# Editing a nanobody against RraB

How can a nanobody fit a site that mixes oily side chains, aromatic rings and acidic groups? Nonpolar surfaces favor burial, while charged groups need new partners when they give up water. The ribonuclease E inhibitor RraB from Actinomycetes poses this problem across helix, strand and loop.

Target sequence: MGWSLRTMLSRFDRRPIDPEERSPQLGLKYKDLMLLDAIQKQGGDLLAPRHVLHYLYFASSGAAARARDELVAAGWHAQARDPLSEYPDQWGVVAEQHDVVLEPDFVRTATDLMEAVAARGDGEYDGWEASA

Starting nanobody: QVQLVESGGGSVQAGGSLRLSCAASGSISSISTMAWFRQAPGKGREGVAVISLGTYYADAVKGRFTISQDNAKNTLYLQMNSLKPEDTAMYYCAAARAVLLGKRLFSTDSYDYWGQGTQVTVSS

Computed backbone of the complex, before any changes:
Amino acid sequence: MGWSLRTMLSRFDRRPIDPEERSPQLGLKYKDLMLLDAIQKQGGDLLAPRHVLHYLYFASSGAAARARDELVAAGWHAQARDPLSEYPDQWGVVAEQHDVVLEPDFVRTATDLMEAVAARGDGEYDGWEASA
Amino acid sequence: QVQLVESGGGSVQAGGSLRLSCAASGSISSISTMAWFRQAPGKGREGVAVISLGTYYADAVKGRFTISQDNAKNTLYLQMNSLKPEDTAMYYCAAARAVLLGKRLFSTDSYDYWGQGTQVTVSS
Repeated sequence: MGWSLRTMLSRFDRRPIDPEERSPQLGLKYKDLMLLDAIQKQGGDLLAPRHVLHYLYFASSGAAARARDELVAAGWHAQARDPLSEYPDQWGVVAEQHDVVLEPDFVRTATDLMEAVAARGDGEYDGWEASA
Repeated sequence: QVQLVESGGGSVQAGGSLRLSCAASGSISSISTMAWFRQAPGKGREGVAVISLGTYYADAVKGRFTISQDNAKNTLYLQMNSLKPEDTAMYYCAAARAVLLGKRLFSTDSYDYWGQGTQVTVSS
């Protein structure tokens, strides 16, 4: 078994996928569907409980701290983080939950919340990951 | 349990080309993201190009460098064209088990496995 094939380019009879566009069937962004597909292809059972992490970034430590508090109030375990060395002017927030199943409704609700929290702090929602 | 071995580095004059290779072995079925990073003397390690759900490039190399992979050979490539003296660096292959997105694509902290590096020197 070699490398994962990461090209998802459609044939001529399929339009290119905008990863920010939402699937009409599930209301999930295509990038989130692609992430779910990649997790499943790695031998994962999407019904298995997982540790989920979401990443947000803000222009100040104060904005990050307020976003962290907002996410804690929403039931997430959230921590403010110092900037990544590659992005020294962006303060991070990591929001996590344990023992969750990656159902489409959960993913949609979680990602919508993270986007809303990021927007309120003039920050950026940078996506999520999950592990078993 | 993943070993990454880079090759193809060397010295070249500005405007020249080089192709780097990274051979992967071990538990490679667990890898979802592959990348090239580089480190110039006295500077931090920085991301160059990544294959994850798509291909992503640092602004400094867009249009000049191309990342690709050959699944049959378990090998990652970096084609470097129109080389400049500022491209001089040790180039590292990196791999992650997670499907990386966003800022994590170019963050050294997000990668689980690293090669030893191959030197690229571009003379003016």

All structures and binding effects here are predictions, and none is measured. Each candidate makes one edit to the template, the best binder so far. Numbering is sequential along each chain, not by an antibody scheme.

## Tryptophan in place of Ser107

Ser107, in the binder's CDR3 loop, grazes target Leu84 and Glu86. Does tryptophan here make a weaker binder?

Result: Yes, a far weaker one is predicted. No reliable binding pose emerges, perhaps because the large ring cannot fit beside the target loop. The starting design remains the template.

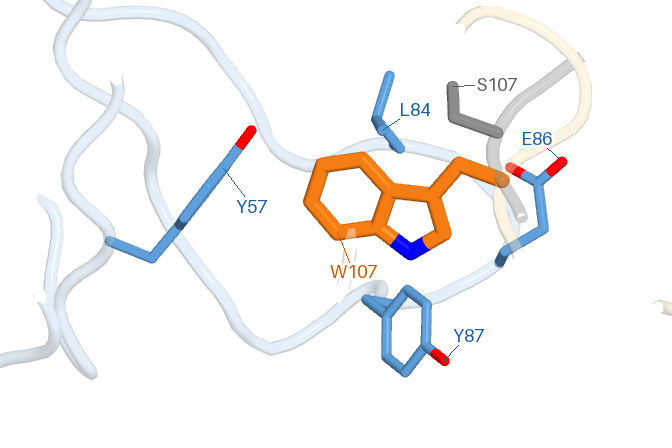
Tryptophan (orange) in place of Ser107 (gray), with target Tyr57, Leu84, Glu86 and Tyr87 in blue. The close-ups each come from a single predicted structure, whose polar contacts are dashed; the text counts only contacts that most of the models share.

## Threonine in place of Leu101

Leu101, in CDR3, brushes target Asp126. Is threonine tolerated without loss of affinity?

Result: Yes, and predicted affinity even improves. Threonine lightly touches target Asp126, Gly127 and Trp128. Binder Leu53 moves from target Met34 to Leu35, and binder Thr108 loses a hydrogen bond to target Glu86. These contacts do not clearly explain the gain. The edit is carried forward.

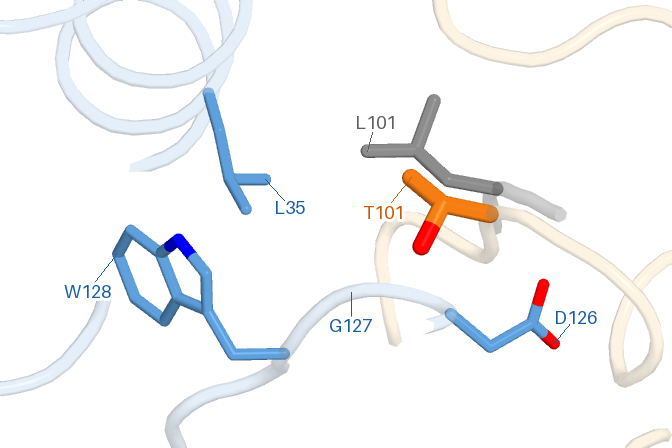
Threonine in place of Leu101, with target Leu35, Asp126, Gly127 and Trp128.

## Histidine in place of Phe106

Phe106, in CDR3, makes only glancing contact with target Glu86 and Tyr87. How does histidine affect recognition?

Result: Predicted recognition suffers, so the template stays. Histidine just reaches target Glu86, the binder shifts, and despite new contacts elsewhere, its Lys103 stops packing against target Tyr57, Tyr87 and Asp126. The nonpolar phenyl ring may help hold CDR3 in shape.

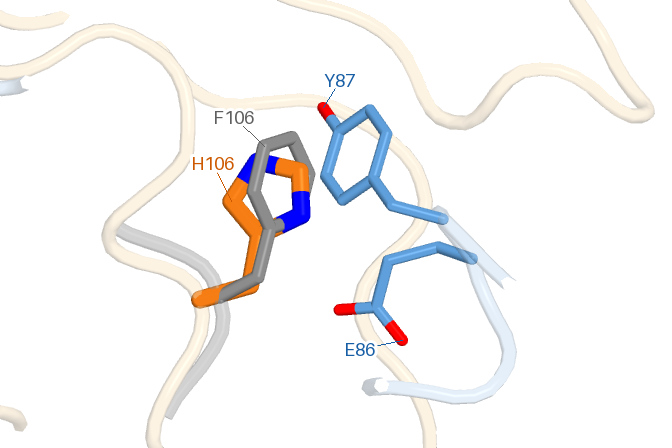
Histidine in place of Phe106, with target Glu86 and Tyr87 and the old binder overlaid on the new pose.

## Phenylalanine in place of Val99

Val99, in CDR3, rests against Leu35 and Ala38 on a target helix. Is phenylalanine likely to harm binding?

Result: No, it is predicted to help. The ring keeps both contacts and reaches target Gln42, while binder Ser107 and Thr108 gain hydrogen bonds to target Glu86. A larger hydrophobic side chain probably covers the helix more fully. This candidate becomes the template.

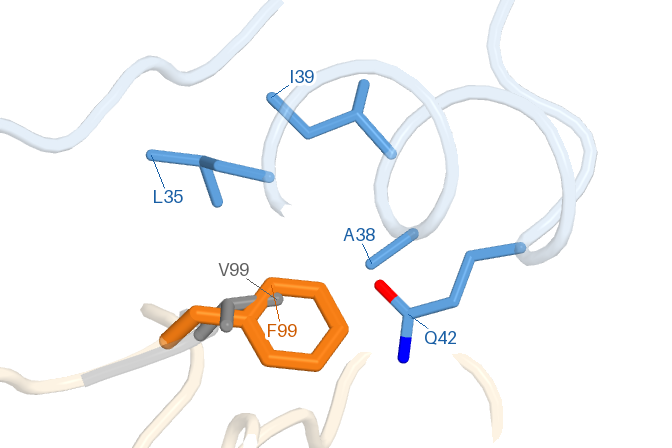
Phenylalanine in place of Val99, with target Leu35, Ala38, Ile39 and Gln42.

## Arginine in place of Ser107

Binder Ser107 now sits against target Leu84 and hydrogen-bonds to Glu86. Does arginine improve, impair or maintain binding?

Result: It greatly impairs predicted binding and is dropped. Arginine lies against target Tyr57 and Tyr87 and hydrogen-bonds to Gln90, but the pose shifts. Binder Lys103 leaves target Tyr87, and binder Thr108 loses its backbone hydrogen bond to target Glu86. As with tryptophan, bulk seems to be the problem.

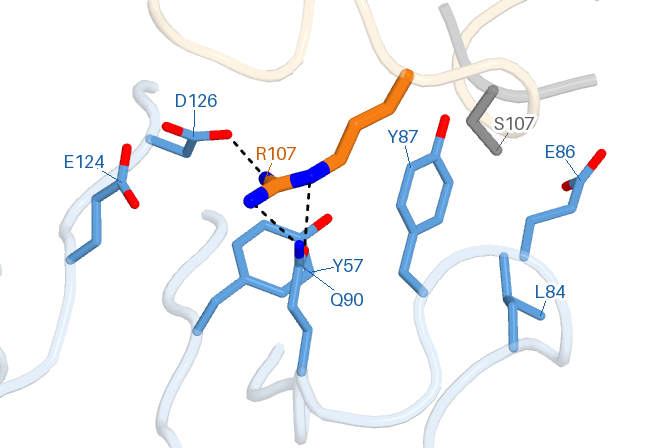
Arginine in place of Ser107, with target residues including Tyr57, Glu86, Tyr87 and Gln90.

## Phenylalanine in place of Asp109

Asp109, in CDR3, leans on target Leu84. How would phenylalanine change the interaction?

Result: It is expected to weaken it, and the template stands. The ring meets the same leucine, so the contacts leave the loss unexplained. A nonpolar neighbor does not guarantee that a nonpolar edit helps.

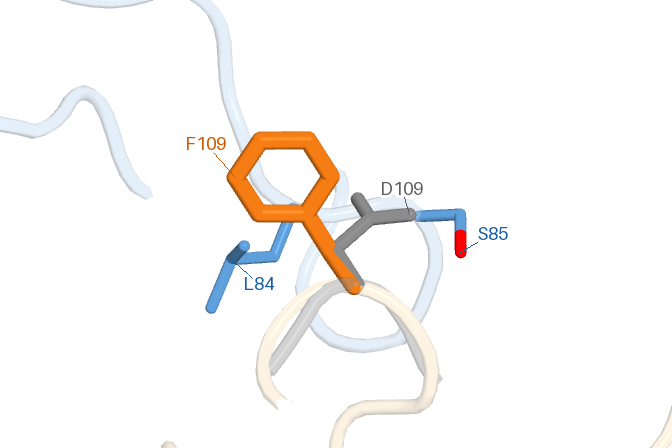
Phenylalanine in place of Asp109, with target Leu84 and Ser85.

## Serine in place of Phe106

Binder Phe106 still skims target Glu86 and Tyr87. Does serine make a weaker binder?

Result: Yes, the prediction is weaker, and phenylalanine stays. Serine grazes target Leu84, and the pose shifts, bringing binder framework residues Glu46 and Gly47 to target Glu86. Binder Lys103 again loses target Tyr57 and Tyr87, supporting the idea that Phe106 positions the loop.

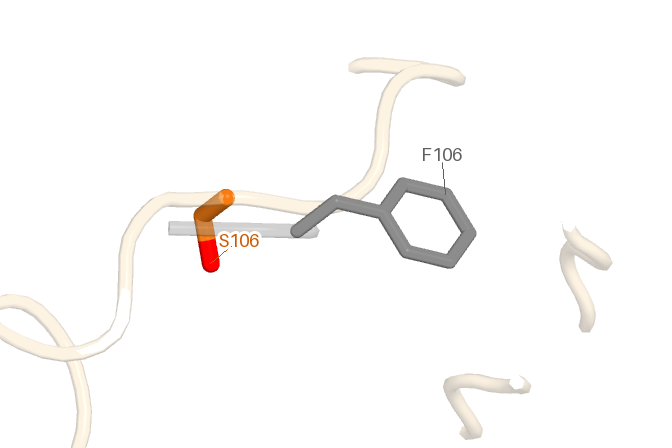
Serine in place of Phe106, with the old binder overlaid on the new pose and no target residue near enough to draw.

## Glutamate in place of Gly102

Gly102, in CDR3, has only faint contact with target Asp126. Is glutamate tolerated without loss of affinity?

Result: Yes, and predicted affinity improves greatly. Glutamate makes a backbone hydrogen bond to target Asp126, although their negative charges lie close. Binder Thr101 exchanges its bond to that aspartate's backbone for another hydrogen bond to the same residue, and settles against target Asp126 and Gly127. Binder Ala98 and Lys103 lose some packing.

Replacing flexible glycine may steady the loop along the target strand enough to outweigh the repulsion. Whether the charge itself helps is untested. The edit joins the template.

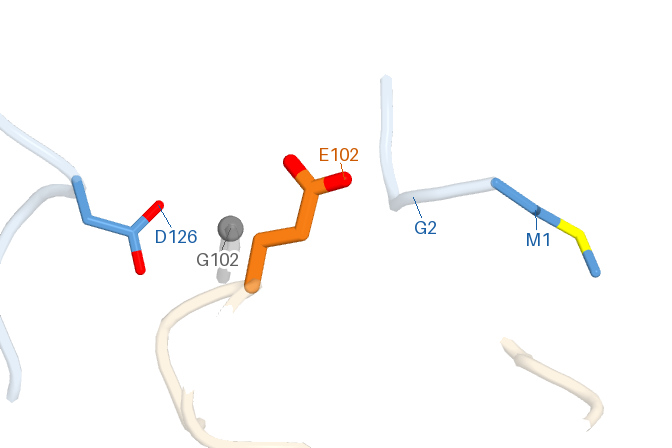
Glutamate in place of Gly102, with target Met1, Gly2 and Asp126.

## Alanine in place of Arg104

Arg104, in CDR3, lies against target Tyr55 and Glu129, hydrogen-bonding to the first and forming a salt bridge with the second. What does alanine do to recognition?

Result: Modelled recognition suffers, so arginine is kept. Alanine only brushes target Asp126, and binder Thr101 loses its hold on target Glu129. New packing elsewhere apparently cannot replace these polar contacts.

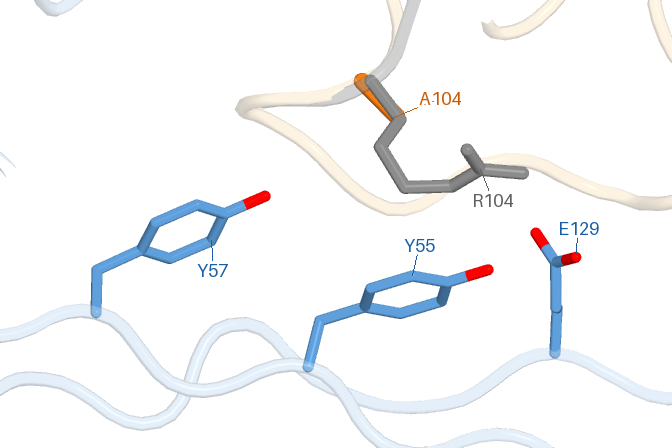
Alanine in place of Arg104, with target Tyr55, Tyr57 and Glu129.

## Asparagine in place of Thr55

Thr55, in the binder's CDR2 loop, has no lasting target contact. Is asparagine likely to be harmful?

Result: No, it is predicted to be about neutral. Asparagine finds no steady partner either, which probably explains why. The template is unchanged.

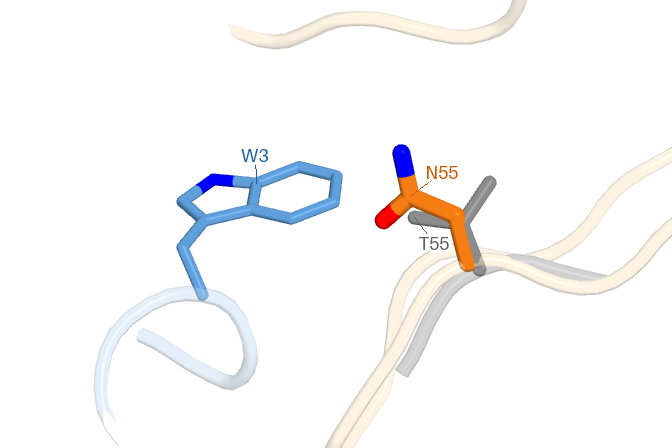
Asparagine in place of Thr55, with target Trp3.

## Asparagine in place of Leu100

Leu100, in CDR3, only just reaches target Glu129. Does asparagine improve, impair or maintain binding?

Result: It severely impairs predicted binding, leaving no dependable pose, and is discarded. So light a contact does not explain the loss; leucine may instead support the loop's fold through hydrophobic packing.

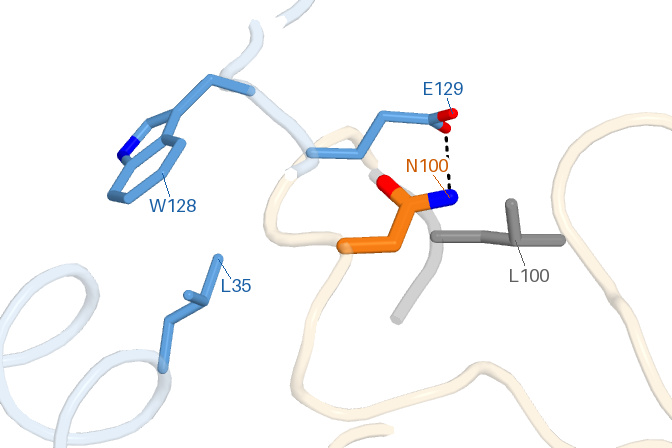
Asparagine in place of Leu100, with target Leu35, Trp128 and Glu129.

## Glycine in place of Lys103

Lys103, in CDR3, nestles against target Tyr57, Tyr87 and Asp126. It forms a salt bridge with target Glu124, a hydrogen bond to Gln90 and a backbone hydrogen bond to Asp126. How would glycine change the interaction?

Result: It is predicted to weaken it sharply, and lysine stays. The candidate cannot be placed with confidence. Glycine removes both the hydrocarbon chain and the positive charge, probably costing the loop an anchor.

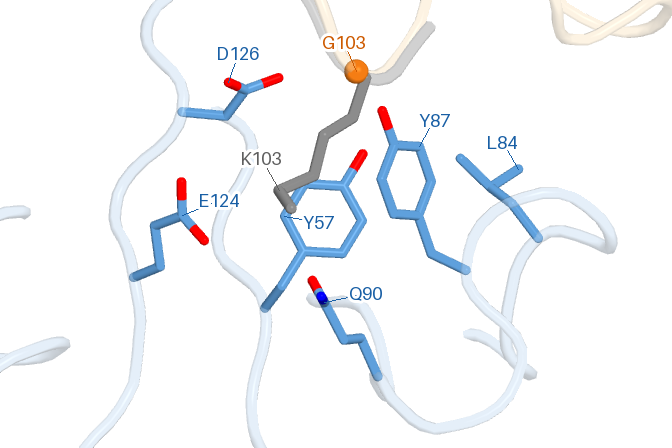
Glycine in place of Lys103, overlaid on the earlier pose, with target Tyr57, Leu84, Tyr87, Gln90, Glu124 and Asp126.

## Tryptophan in place of Tyr56

Tyr56, in CDR2, makes no consistent contact with the target. Does tryptophan make a weaker binder?

Result: Not weaker, just about equivalent in the prediction. The larger ring also lacks a stable partner, so its extra surface seems to go unused. The template stays.

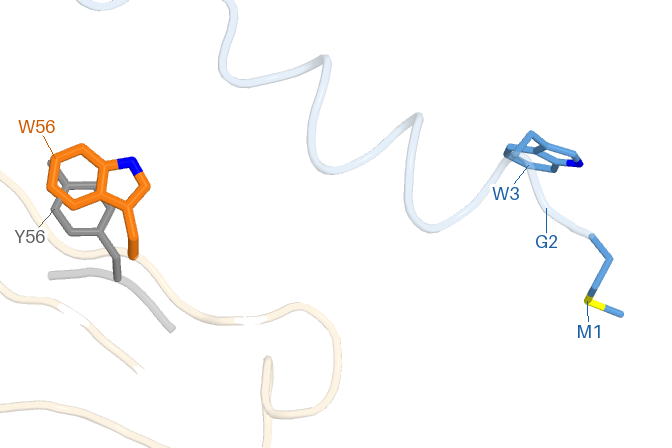
Tryptophan in place of Tyr56, with target Met1, Gly2 and Trp3.

## Leucine in place of Thr101

Binder Thr101 now lies along target Asp126 through Glu129, hydrogen-bonding to both acids and making a backbone bond to Glu129. Is a return to leucine tolerated without loss of affinity?

Result: Yes, predicted affinity is essentially unchanged, and the template keeps threonine. Leucine retains the packing and backbone bond and adds target Tyr55. Threonine's other hydrogen bonds disappear, as do the backbone bonds from binder Glu102 and Lys103 to target Asp126.

Extra packing and the separation of binder Glu102 from that aspartate may compensate. Threonine's earlier advantage appears to depend on its surroundings.

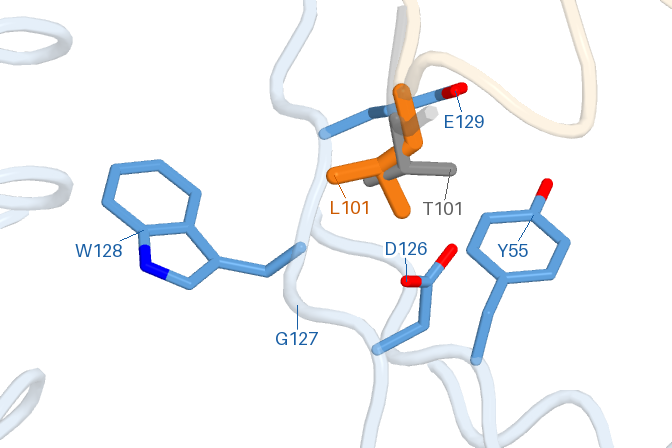
Leucine in place of Thr101, with target Tyr55 and Asp126 through Glu129.

## Valine in place of Gly54

Gly54, in CDR2, has no regular partner on the target. How does valine affect recognition?

Result: Predicted recognition looks essentially the same. Valine grazes target Met34, probably too lightly to matter, and is not carried forward.

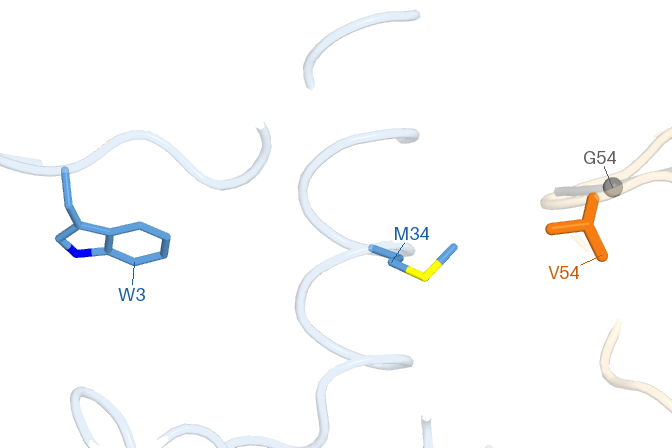
Valine in place of Gly54, with target Trp3 and Met34.

## Valine in place of Thr55

Binder Thr55 still lacks a steady target contact. Is valine likely to be harmful?

Result: No, it is expected to be roughly neutral, and the template stands. Like asparagine, valine makes no lasting contact, suggesting that polarity matters little here.

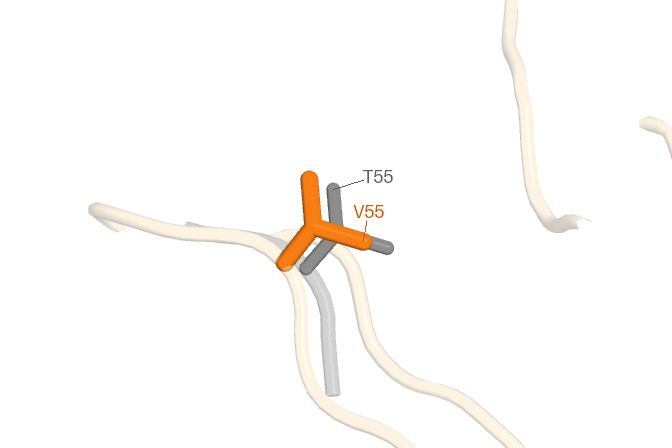
Valine in place of Thr55, with no target residue near enough to draw.

## What the predictions favor

The best design carries phenylalanine in place of Val99, threonine in place of Leu101 and glutamate in place of Gly102. Its predicted binding is far better than the starting design's, and its interface is modelled with confidence.

Final sequence: QVQLVESGGGSVQAGGSLRLSCAASGSISSISTMAWFRQAPGKGREGVAVISLGTYYADAVKGRFTISQDNAKNTLYLQMNSLKPEDTAMYYCAAARAFLTEKRLFSTDSYDYWGQGTQVTVSS

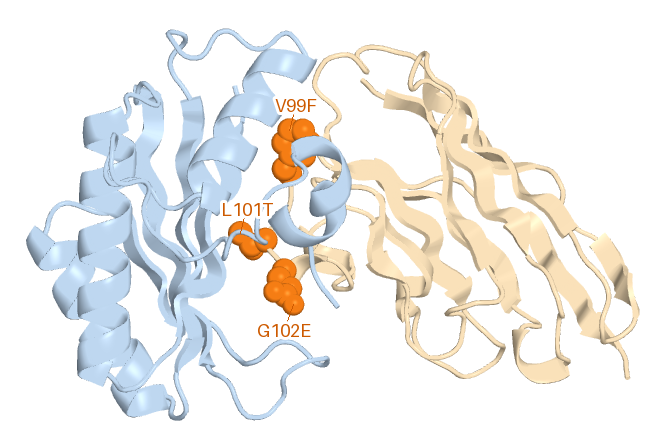
The final complex, with the target pale blue, the binder pale orange and side chains that differ from the start as orange spheres.

The predictions favor an interface carried by CDR3. Binder position 99 suits a large hydrophobic ring against target Leu35, Ala38, Ile39 and Gln42. Along the target strand, binder position 101 accepts threonine or leucine in the final setting, and 102 prefers glutamate to glycine. Long, positive side chains at binder positions 103 and 104 lie against target tyrosines and pair with target Glu124 and Glu129.

The predictions also favor keeping binder Ser107 small, Leu100 and Phe106 hydrophobic, and Asp109 unchanged, while the edits tried at 54 to 56 make little difference. They argue against bulk at 107, phenylalanine at 109, polar replacements at 100 or 106, and stripping away either positive side chain.